# Design review: a nanobody against an Oscillospiraceae acylphosphatase

Target acylphosphatase: MPAASFLKDVYKIMRYRVKVTGMVQGVGFRYYVSQSAANLGLTGWVKNQWDASVSLEVQGSACKLEQFLKEVQYGNAFAQVDALDCKKIAEQPGESRFEIIR

Starting nanobody: EVQLVESGGGTVQPGGSLRLSCEVSGTDISDYVVGWDRQAPGKQRELVATITNRDRPGYADSVKGRFAISRDKDKNTVYLEMNNLKPEDTAVYYCDVWRLGKITISDEDSWGQGTQVTVSS

Predicted structure:
């Protein structure tokens, strides 16, 4: 059934690990990322790393993830994203929220 | 396609040592920052060590002084020397490579499977 295949594609859950480098700490970037994820219904987490990067994992539908990655790439008014590395990883069942990890 | 194969894990007693290796194929690691992450069951994935494309190493506070990252560009291989291992070092260890100054998005599942390190008394 074409409708069943379409519904499977629309609801396919994917998970990405994303490393963001640039001027991305101390500029409200984790909050921006968390708001973007929440607005798109995505789950996961975002964390500042000791190497000055921002790491995150994000999970949800493919189309919402595509929109989210564009928003991360553009950043907020104060961040400057120099590199974004996004790799597919195994999904985490039962994840219900997007969290900022300190 | 970039592929990563981690090896060198095992079970050791507290105070023991292990050397992890990450063989990289499909690209030249000379242009990359390389890192080692670890993840214990029920815990968040943690960045443990990095080495820049100019061979400047960095470490998480929890492993500083005990772990040493290096690479062999001729063998396209990254190493993590782990000394004075403690039970809290028990985890699956993953290597990762990323290129500074480039935006990369991959939909392919090309990870290594990681290598288990178990430190038990």
């Amino acid at each position: 059934m074409p409708a069943a295949s379409f519904l499977k594609d629309v609801y396919k859950i994917m998970r990405y690990r994303v490393k963001v480098t640039g001027m991305v700490q101390g500029v409200g970037f984790r909050y921006y990322v968390s708001q973007s994820a929440a607005n798109l219904g995505l789950t996961g987490w975002v964390k500042n790393q000791w190497d000055a990067s921002v790491s995150l994992e994000v999970q949800g539908s493919a189309c919402k993830l595509e929109q989210f990655l564009k928003e991360v790439q553009y950043g907020n008014a104060f961040a400057q994203v120099d590199a974004l590395d996004c790799k597919k990883i195994a999904e985490q069942p039962g994840e219900s929220r997007f969290e900022i990890i300190r | 396609e970039v592929q990563l194969v981690e090896s060198g894990g095992g079970t050791v007693q507290p105070g023991g040592s292990l050397r992890l290796s990450c063989e990289v194929s499909g690209t030249d690691i000379s242009d990359y920052v390389v890192g080692w992450d670890r993840q214990a069951p029920g815990k968040q994935r943690e960045l443990v060590a990095t080495i820049t494309n100019r061979d400047r190493p960095g470490y998480a506070d929890s492993v500083k002084g005990r772990f040493a990252i290096s690479r062999d560009k001729d063998k396209n291989t990254v190493y993590l020397e782990m000394n004075n291992l403690k039970p809290e070092d028990t985890a699956v260890y993953y290597c990762d490579v990323w290129r500074l100054g480039k935006i990369t998005i991959s939909d392919e599942d090309s990870w290594g499977q990681g290598t288990q390190v178990t430190v038990s008394s």

## The site

The site lay mainly on the target's β-sheet. The binder's CDR3 paired backbone to backbone with target L84 and C86, while binder D96 formed a salt bridge with target K87. Binder L47, T50 and A60 gathered around W50 in a target loop.

Numbering is sequential along each chain, not an antibody scheme. All structures and binding changes were computed by a predictive model rather than measured. Each round edited the working design, the best one so far.

## CDR3 along the target strand

Round 1 tried K102R+S106D+E108P, and the predicted consequence for complex formation was a loss. Binder S106 had shared a backbone hydrogen bond with target C86, while K102 and E108 only grazed the target. The variant could not be placed reliably, so its contacts offered no explanation.

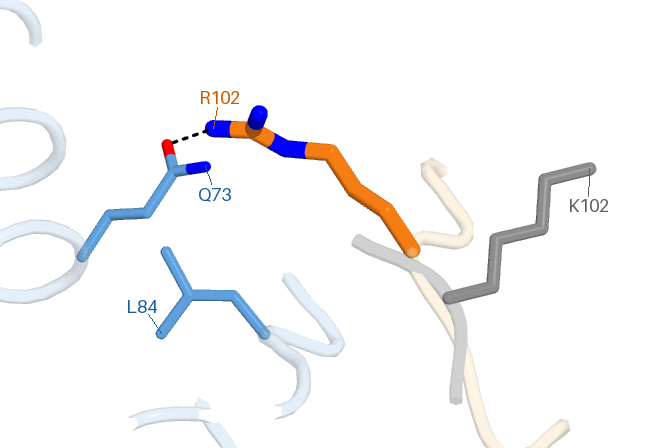
K102R near target Q73 and L84, with the old side chain gray, the new one orange and target residues blue. Only one of the repeated predictions is pictured each time, with dashes for its possible hydrogen bonds; the description keeps to bonds found in a majority of the models.

In round 2, Y59R+D96E+V97I+D107G had a predicted affinity similar to the working design's. Binder positions 96 and 97 lost their salt bridge and hydrogen bond to target K87, and position 107 its hydrogen bond to target Y16. Position 59 still only brushed target W50. Those bonds were apparently dispensable or compensated for, and the starting sequence stayed.

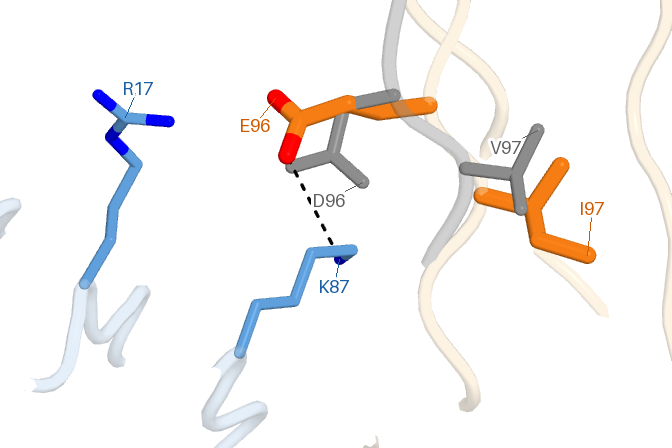
D96E+V97I with target R17 and K87.

Round 3's Y59S+V97I+D107E performed on par with the working design in the model and was not kept. Binder I97 and E107 again lacked the hydrogen bonds to target K87 and Y16, and S59 remained at the fringe of target W50. Neither bond seemed essential in this background.

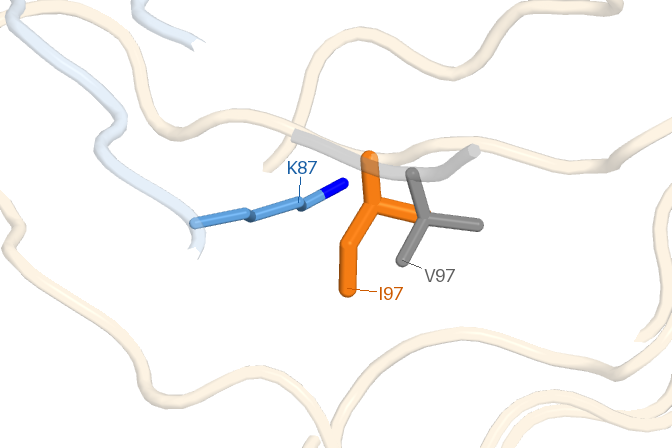
V97I beside target K87.

Had round 4's D96I+I103V+S106L been adopted, the target would have been held far more weakly, by prediction. The edits removed the acid facing target K87 and shortened the side chain resting on target Q73, A83 and L84. Either could have hurt, as could the leucine at 106, but no dependable complex emerged to tell them apart.

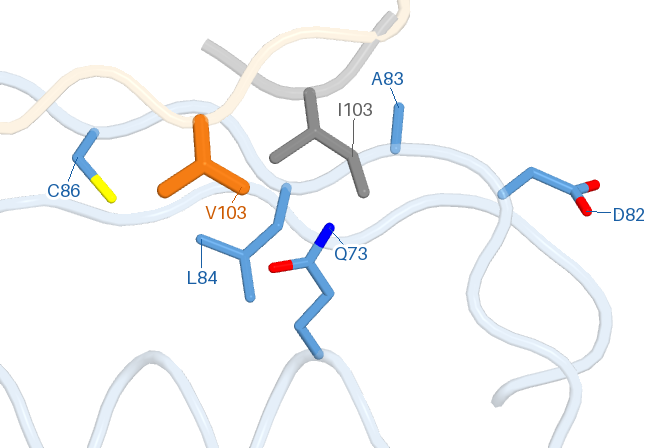
I103V among target Q73, A83 and L84.

With D96S+I105L+S106G+E108R in round 5, predicted binding fell sharply, and the binder's placement became uncertain. Binder I105 and S106 had both engaged target C86. Glycine may have loosened that paired strand, while losing two acids and adding an arginine plausibly suited target K87 and K88 poorly.

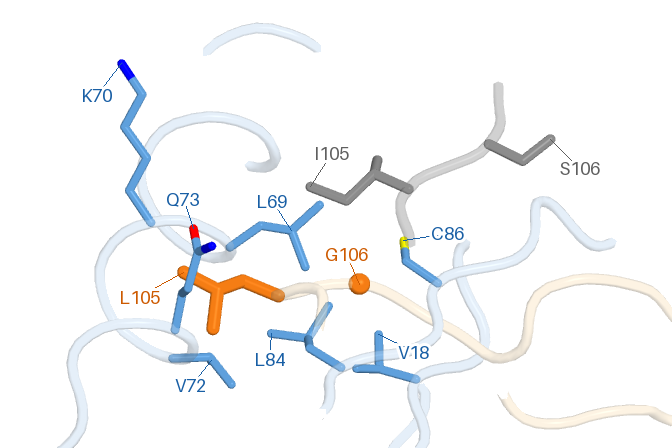
I105L+S106G overlaid on the earlier design's pose, near target L69, Q73, L84 and C86.

## Target K87 and its surroundings

Round 6 brought R99H+S106Y+S110I, and the computed effect on complex formation was a large gain. Binder Y106 kept the backbone bond to target C86 and added packing against target K87. I110 also lay against that lysine, where serine had made no lasting contact. Binder D96 stopped packing there but kept its salt bridge, and H99 remained peripheral.

A lysine has a hydrocarbon stem beneath its charged tip, and covering it with aromatic and aliphatic side chains probably helped, though no edit was isolated. All three entered the working design.

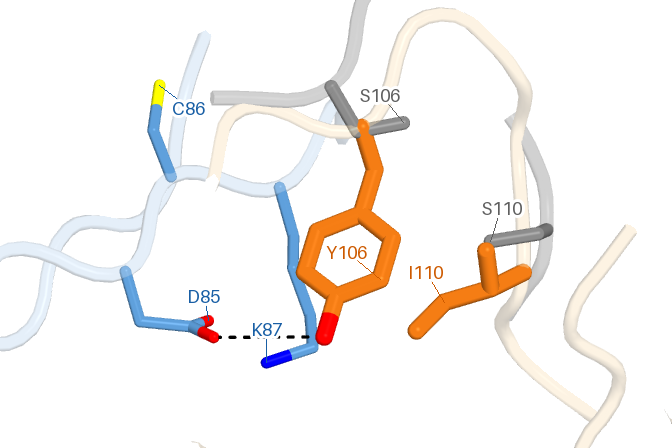
S106Y+S110I with target D85, C86 and K87.

For G58K+D96Y+G101L in round 7, predicted affinity was far lower than the working design's. No trustworthy arrangement of the complex was found. Tyrosine could not replace D96's salt bridge to target K87, and the two glycines, which had skimmed target W50 and target D82 and A83 respectively, may have left little room for bulk.

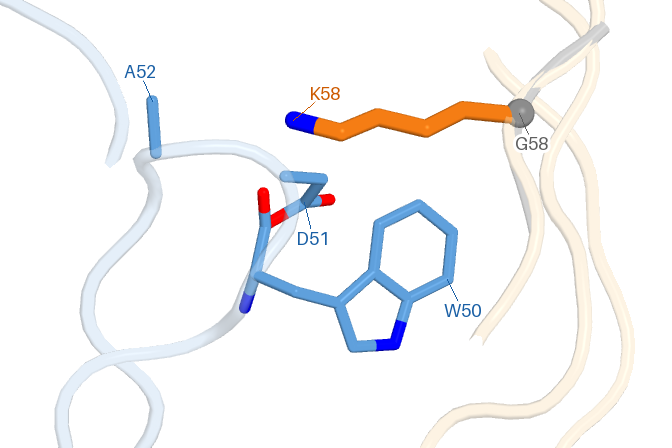
G58K overlaid on the earlier design's pose, beside target W50, D51 and A52.

Round 8's V34L+Y106R was predicted to perform far worse than the working design. Binder position 34 made no stable target contact either way. R106 retained the backbone bond and gained a salt bridge to target D85, but traded packing on target K87 for a nearby like charge. Binder L100 also lost its packing against target T21. The new bridge apparently did not repay these costs, although an internal effect of V34L remained possible.

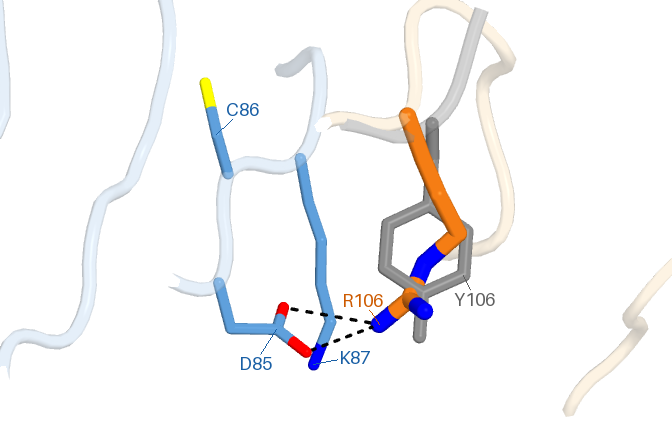
Y106R with target D85, C86 and K87.

Adopting round 9's L100R+I110S would have meant a much weaker predicted hold on the target. The edited positions gave up their packing on target T21 and K87, respectively. Binder V97, I103 and W111 also lost contacts, with target K87, A83 and R17 in turn. New hydrogen bonds to target D85 and K88 appeared, but seemed a poor exchange for nonpolar packing.

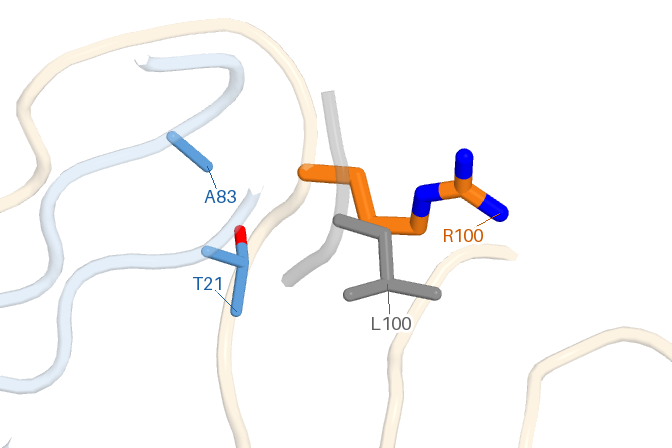
L100R near target T21 and A83.

Under V33N+R56N+D107G+I110S in round 10, modelled binding dropped steeply. Of the four original residues, only I110 had steadily touched the target, and serine lost that contact with target K87. The same secondary losses at binder V97, I103 and W111 recurred. This pointed to I110S, the edit shared with round 9, without proving it responsible.

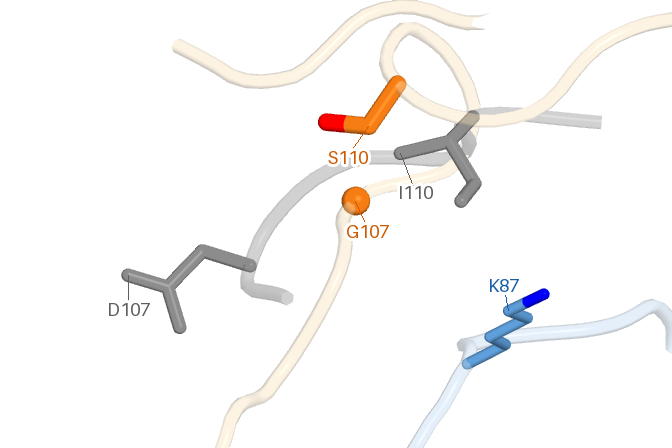
D107G+I110S with target K87.

## CDR2 and the CDR3 turn

Round 11 introduced Y59K+G101D, and the expected result for complex formation was a gain. The contacts did not explain it. Binder position 59 still only skirted target W50, and position 101 target D82 and A83. The one new feature, binder D96 lying near the like-charged target D85, would ordinarily be unfavorable. Both edits were carried forward.

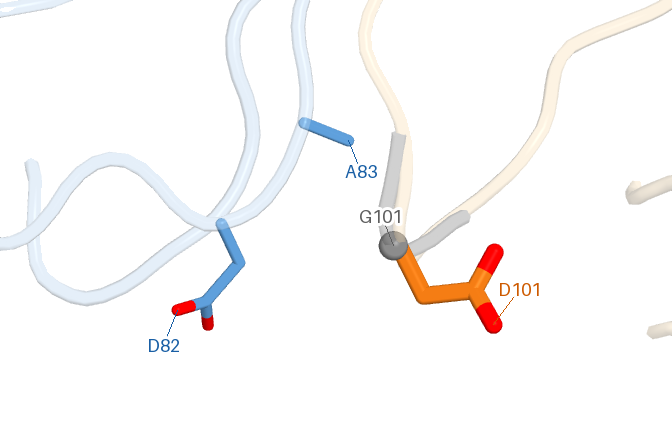
G101D beside target D82 and A83.

In round 12, K59Y+H99R+D101G+I110S had far lower computed affinity than the working design. It undid every accepted edit except S106Y. Binder R99, G101 and Y106 gained backbone-mediated hydrogen bonds with target D85, D82 and K88. However, binder positions 110, 100 and 103 lost packing on target K87, T21 and A83. As in round 9, extra hydrogen bonds did not appear to offset lost packing.

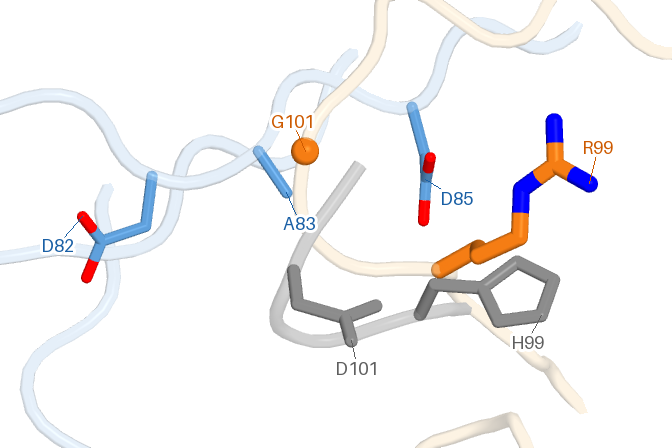
H99R+D101G with target D82, A83 and D85.

## The patch between target Q73 and L84

With round 13's V33N+L100P+I103F+T104I adopted, the target was predicted to be held more tightly, and this became the working design. Binder F103 kept isoleucine's contacts with target Q73, A83 and L84 and extended to target V81 and D82. I104 preserved the backbone pairing with target L84 and C86, as suits another β-branched residue. P100 only brushed target T21, and N33 made no steady contact.

The broader ring at 103 was the most visible explanation, though proline might also have steadied the turn. Close packing on target T21 was evidently not required.

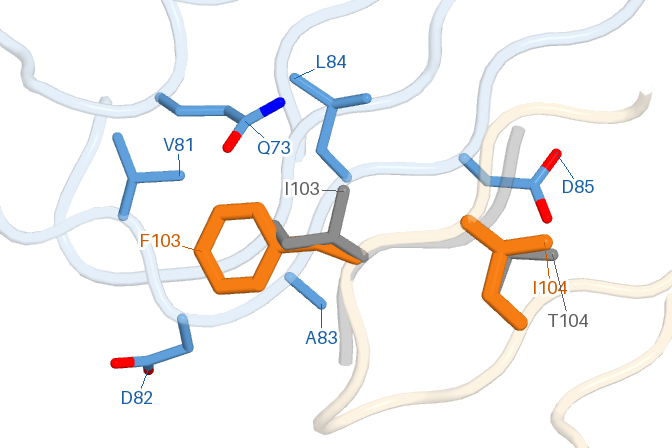
I103F+T104I with target Q73 and V81 through D85.

With G58A+F103P+Y106F+D109N in round 14, predicted binding went down a long way. Binder P103 packed only against target L84, K102 lost its backbone bond to that residue, and T50 lost its packing on target W50. Proline probably both uncovered the patch and disturbed strand pairing. Gains elsewhere, including binder A58 against target W50 and a backbone bond from F106 to target K88, did not rescue the variant.

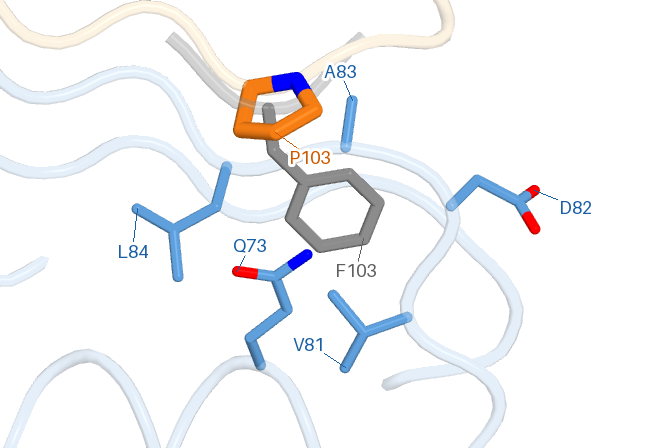
F103P with target Q73 and V81 through L84.

Round 15 tested P100R+F103L+Y106W, and the modelled consequence was a large loss in complex formation. Binder L103 no longer packed against target V81 and D82, while R100 stayed marginal. W106 kept tyrosine's contacts and added packing and a hydrogen bond with target D85. Reduced coverage at 103 may have contributed, but the similarly placed isoleucine had served earlier designs, so the other edits could not be cleared.

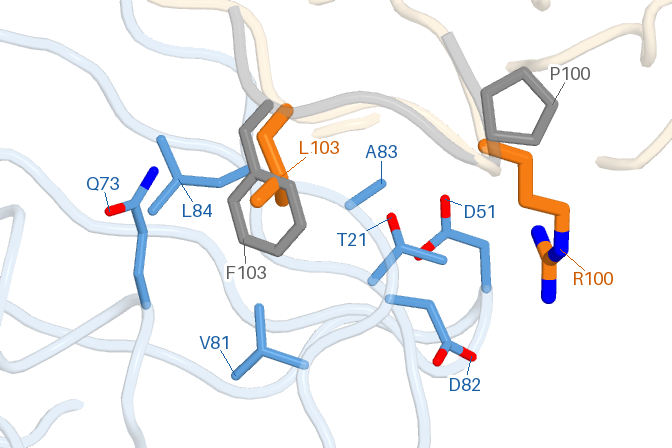
F103L+P100R with target residues including T21, Q73 and V81 through L84.

## Binder residues beside target W50 and K87

For round 16's K59P+V97M, expected affinity was far below the working design's, and neither edit was kept. Binder K59 had lightly touched target W50, and V97 had made a backbone hydrogen bond to target K87. The variant had no reliable pose. Since other replacements at both positions had been tolerated, proline's backbone constraint or methionine's longer, unbranched chain may have disturbed the binder's own shape.

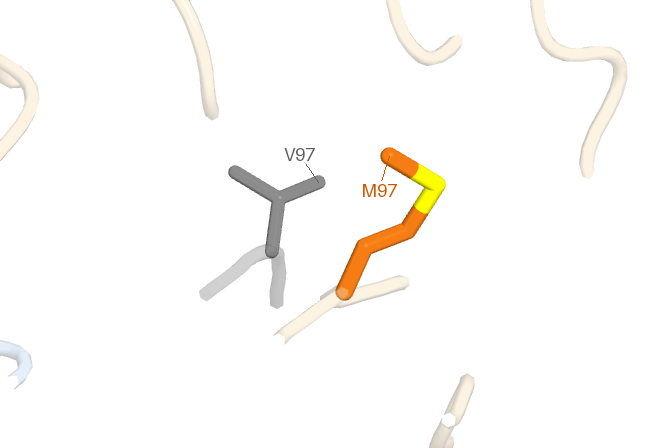
V97M, with no target residue near enough to be drawn.

## The whole interface

The best design overall came from round 13 and carried V33N+Y59K+R99H+L100P+G101D+I103F+T104I+S106Y+S110I. It was predicted to bind far better than the start, with a confidently modelled interface.

Final nanobody: EVQLVESGGGTVQPGGSLRLSCEVSGTDISDYNVGWDRQAPGKQRELVATITNRDRPGKADSVKGRFAISRDKDKNTVYLEMNNLKPEDTAVYYCDVWHPDKFIIYDEDIWGQGTQVTVSS

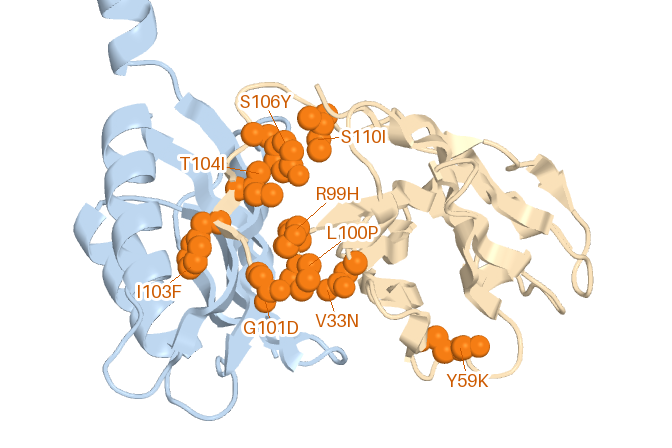
The final complex, with the target pale blue, the binder pale orange and side chains that differ from the start as orange spheres.

The predictions favored a CDR3 that paired with target L84 and C86 through the backbones of binder positions 102, 104 and 106, with nonpolar packing at both ends. At one end, binder F103 spread over target Q73 and V81 through L84. At the other, binder Y106, I110 and W111 surrounded target K87, with D96 supplying the opposite charge. Binder W98 on target K19 and D85, and L47, T50 and A60 around target W50, completed the main contacts but were never varied.

The predictions disfavored serine at binder position 110, arginine at 106, proline at 103, and uncharged residues at 96, where glutamate was tolerated even without the salt bridge. Each of these lessons came from combined edits. Overall, the model preferred an intact strand pairing with aromatic and aliphatic side chains covering the target, and extra polar bonds did not make up for losing that cover.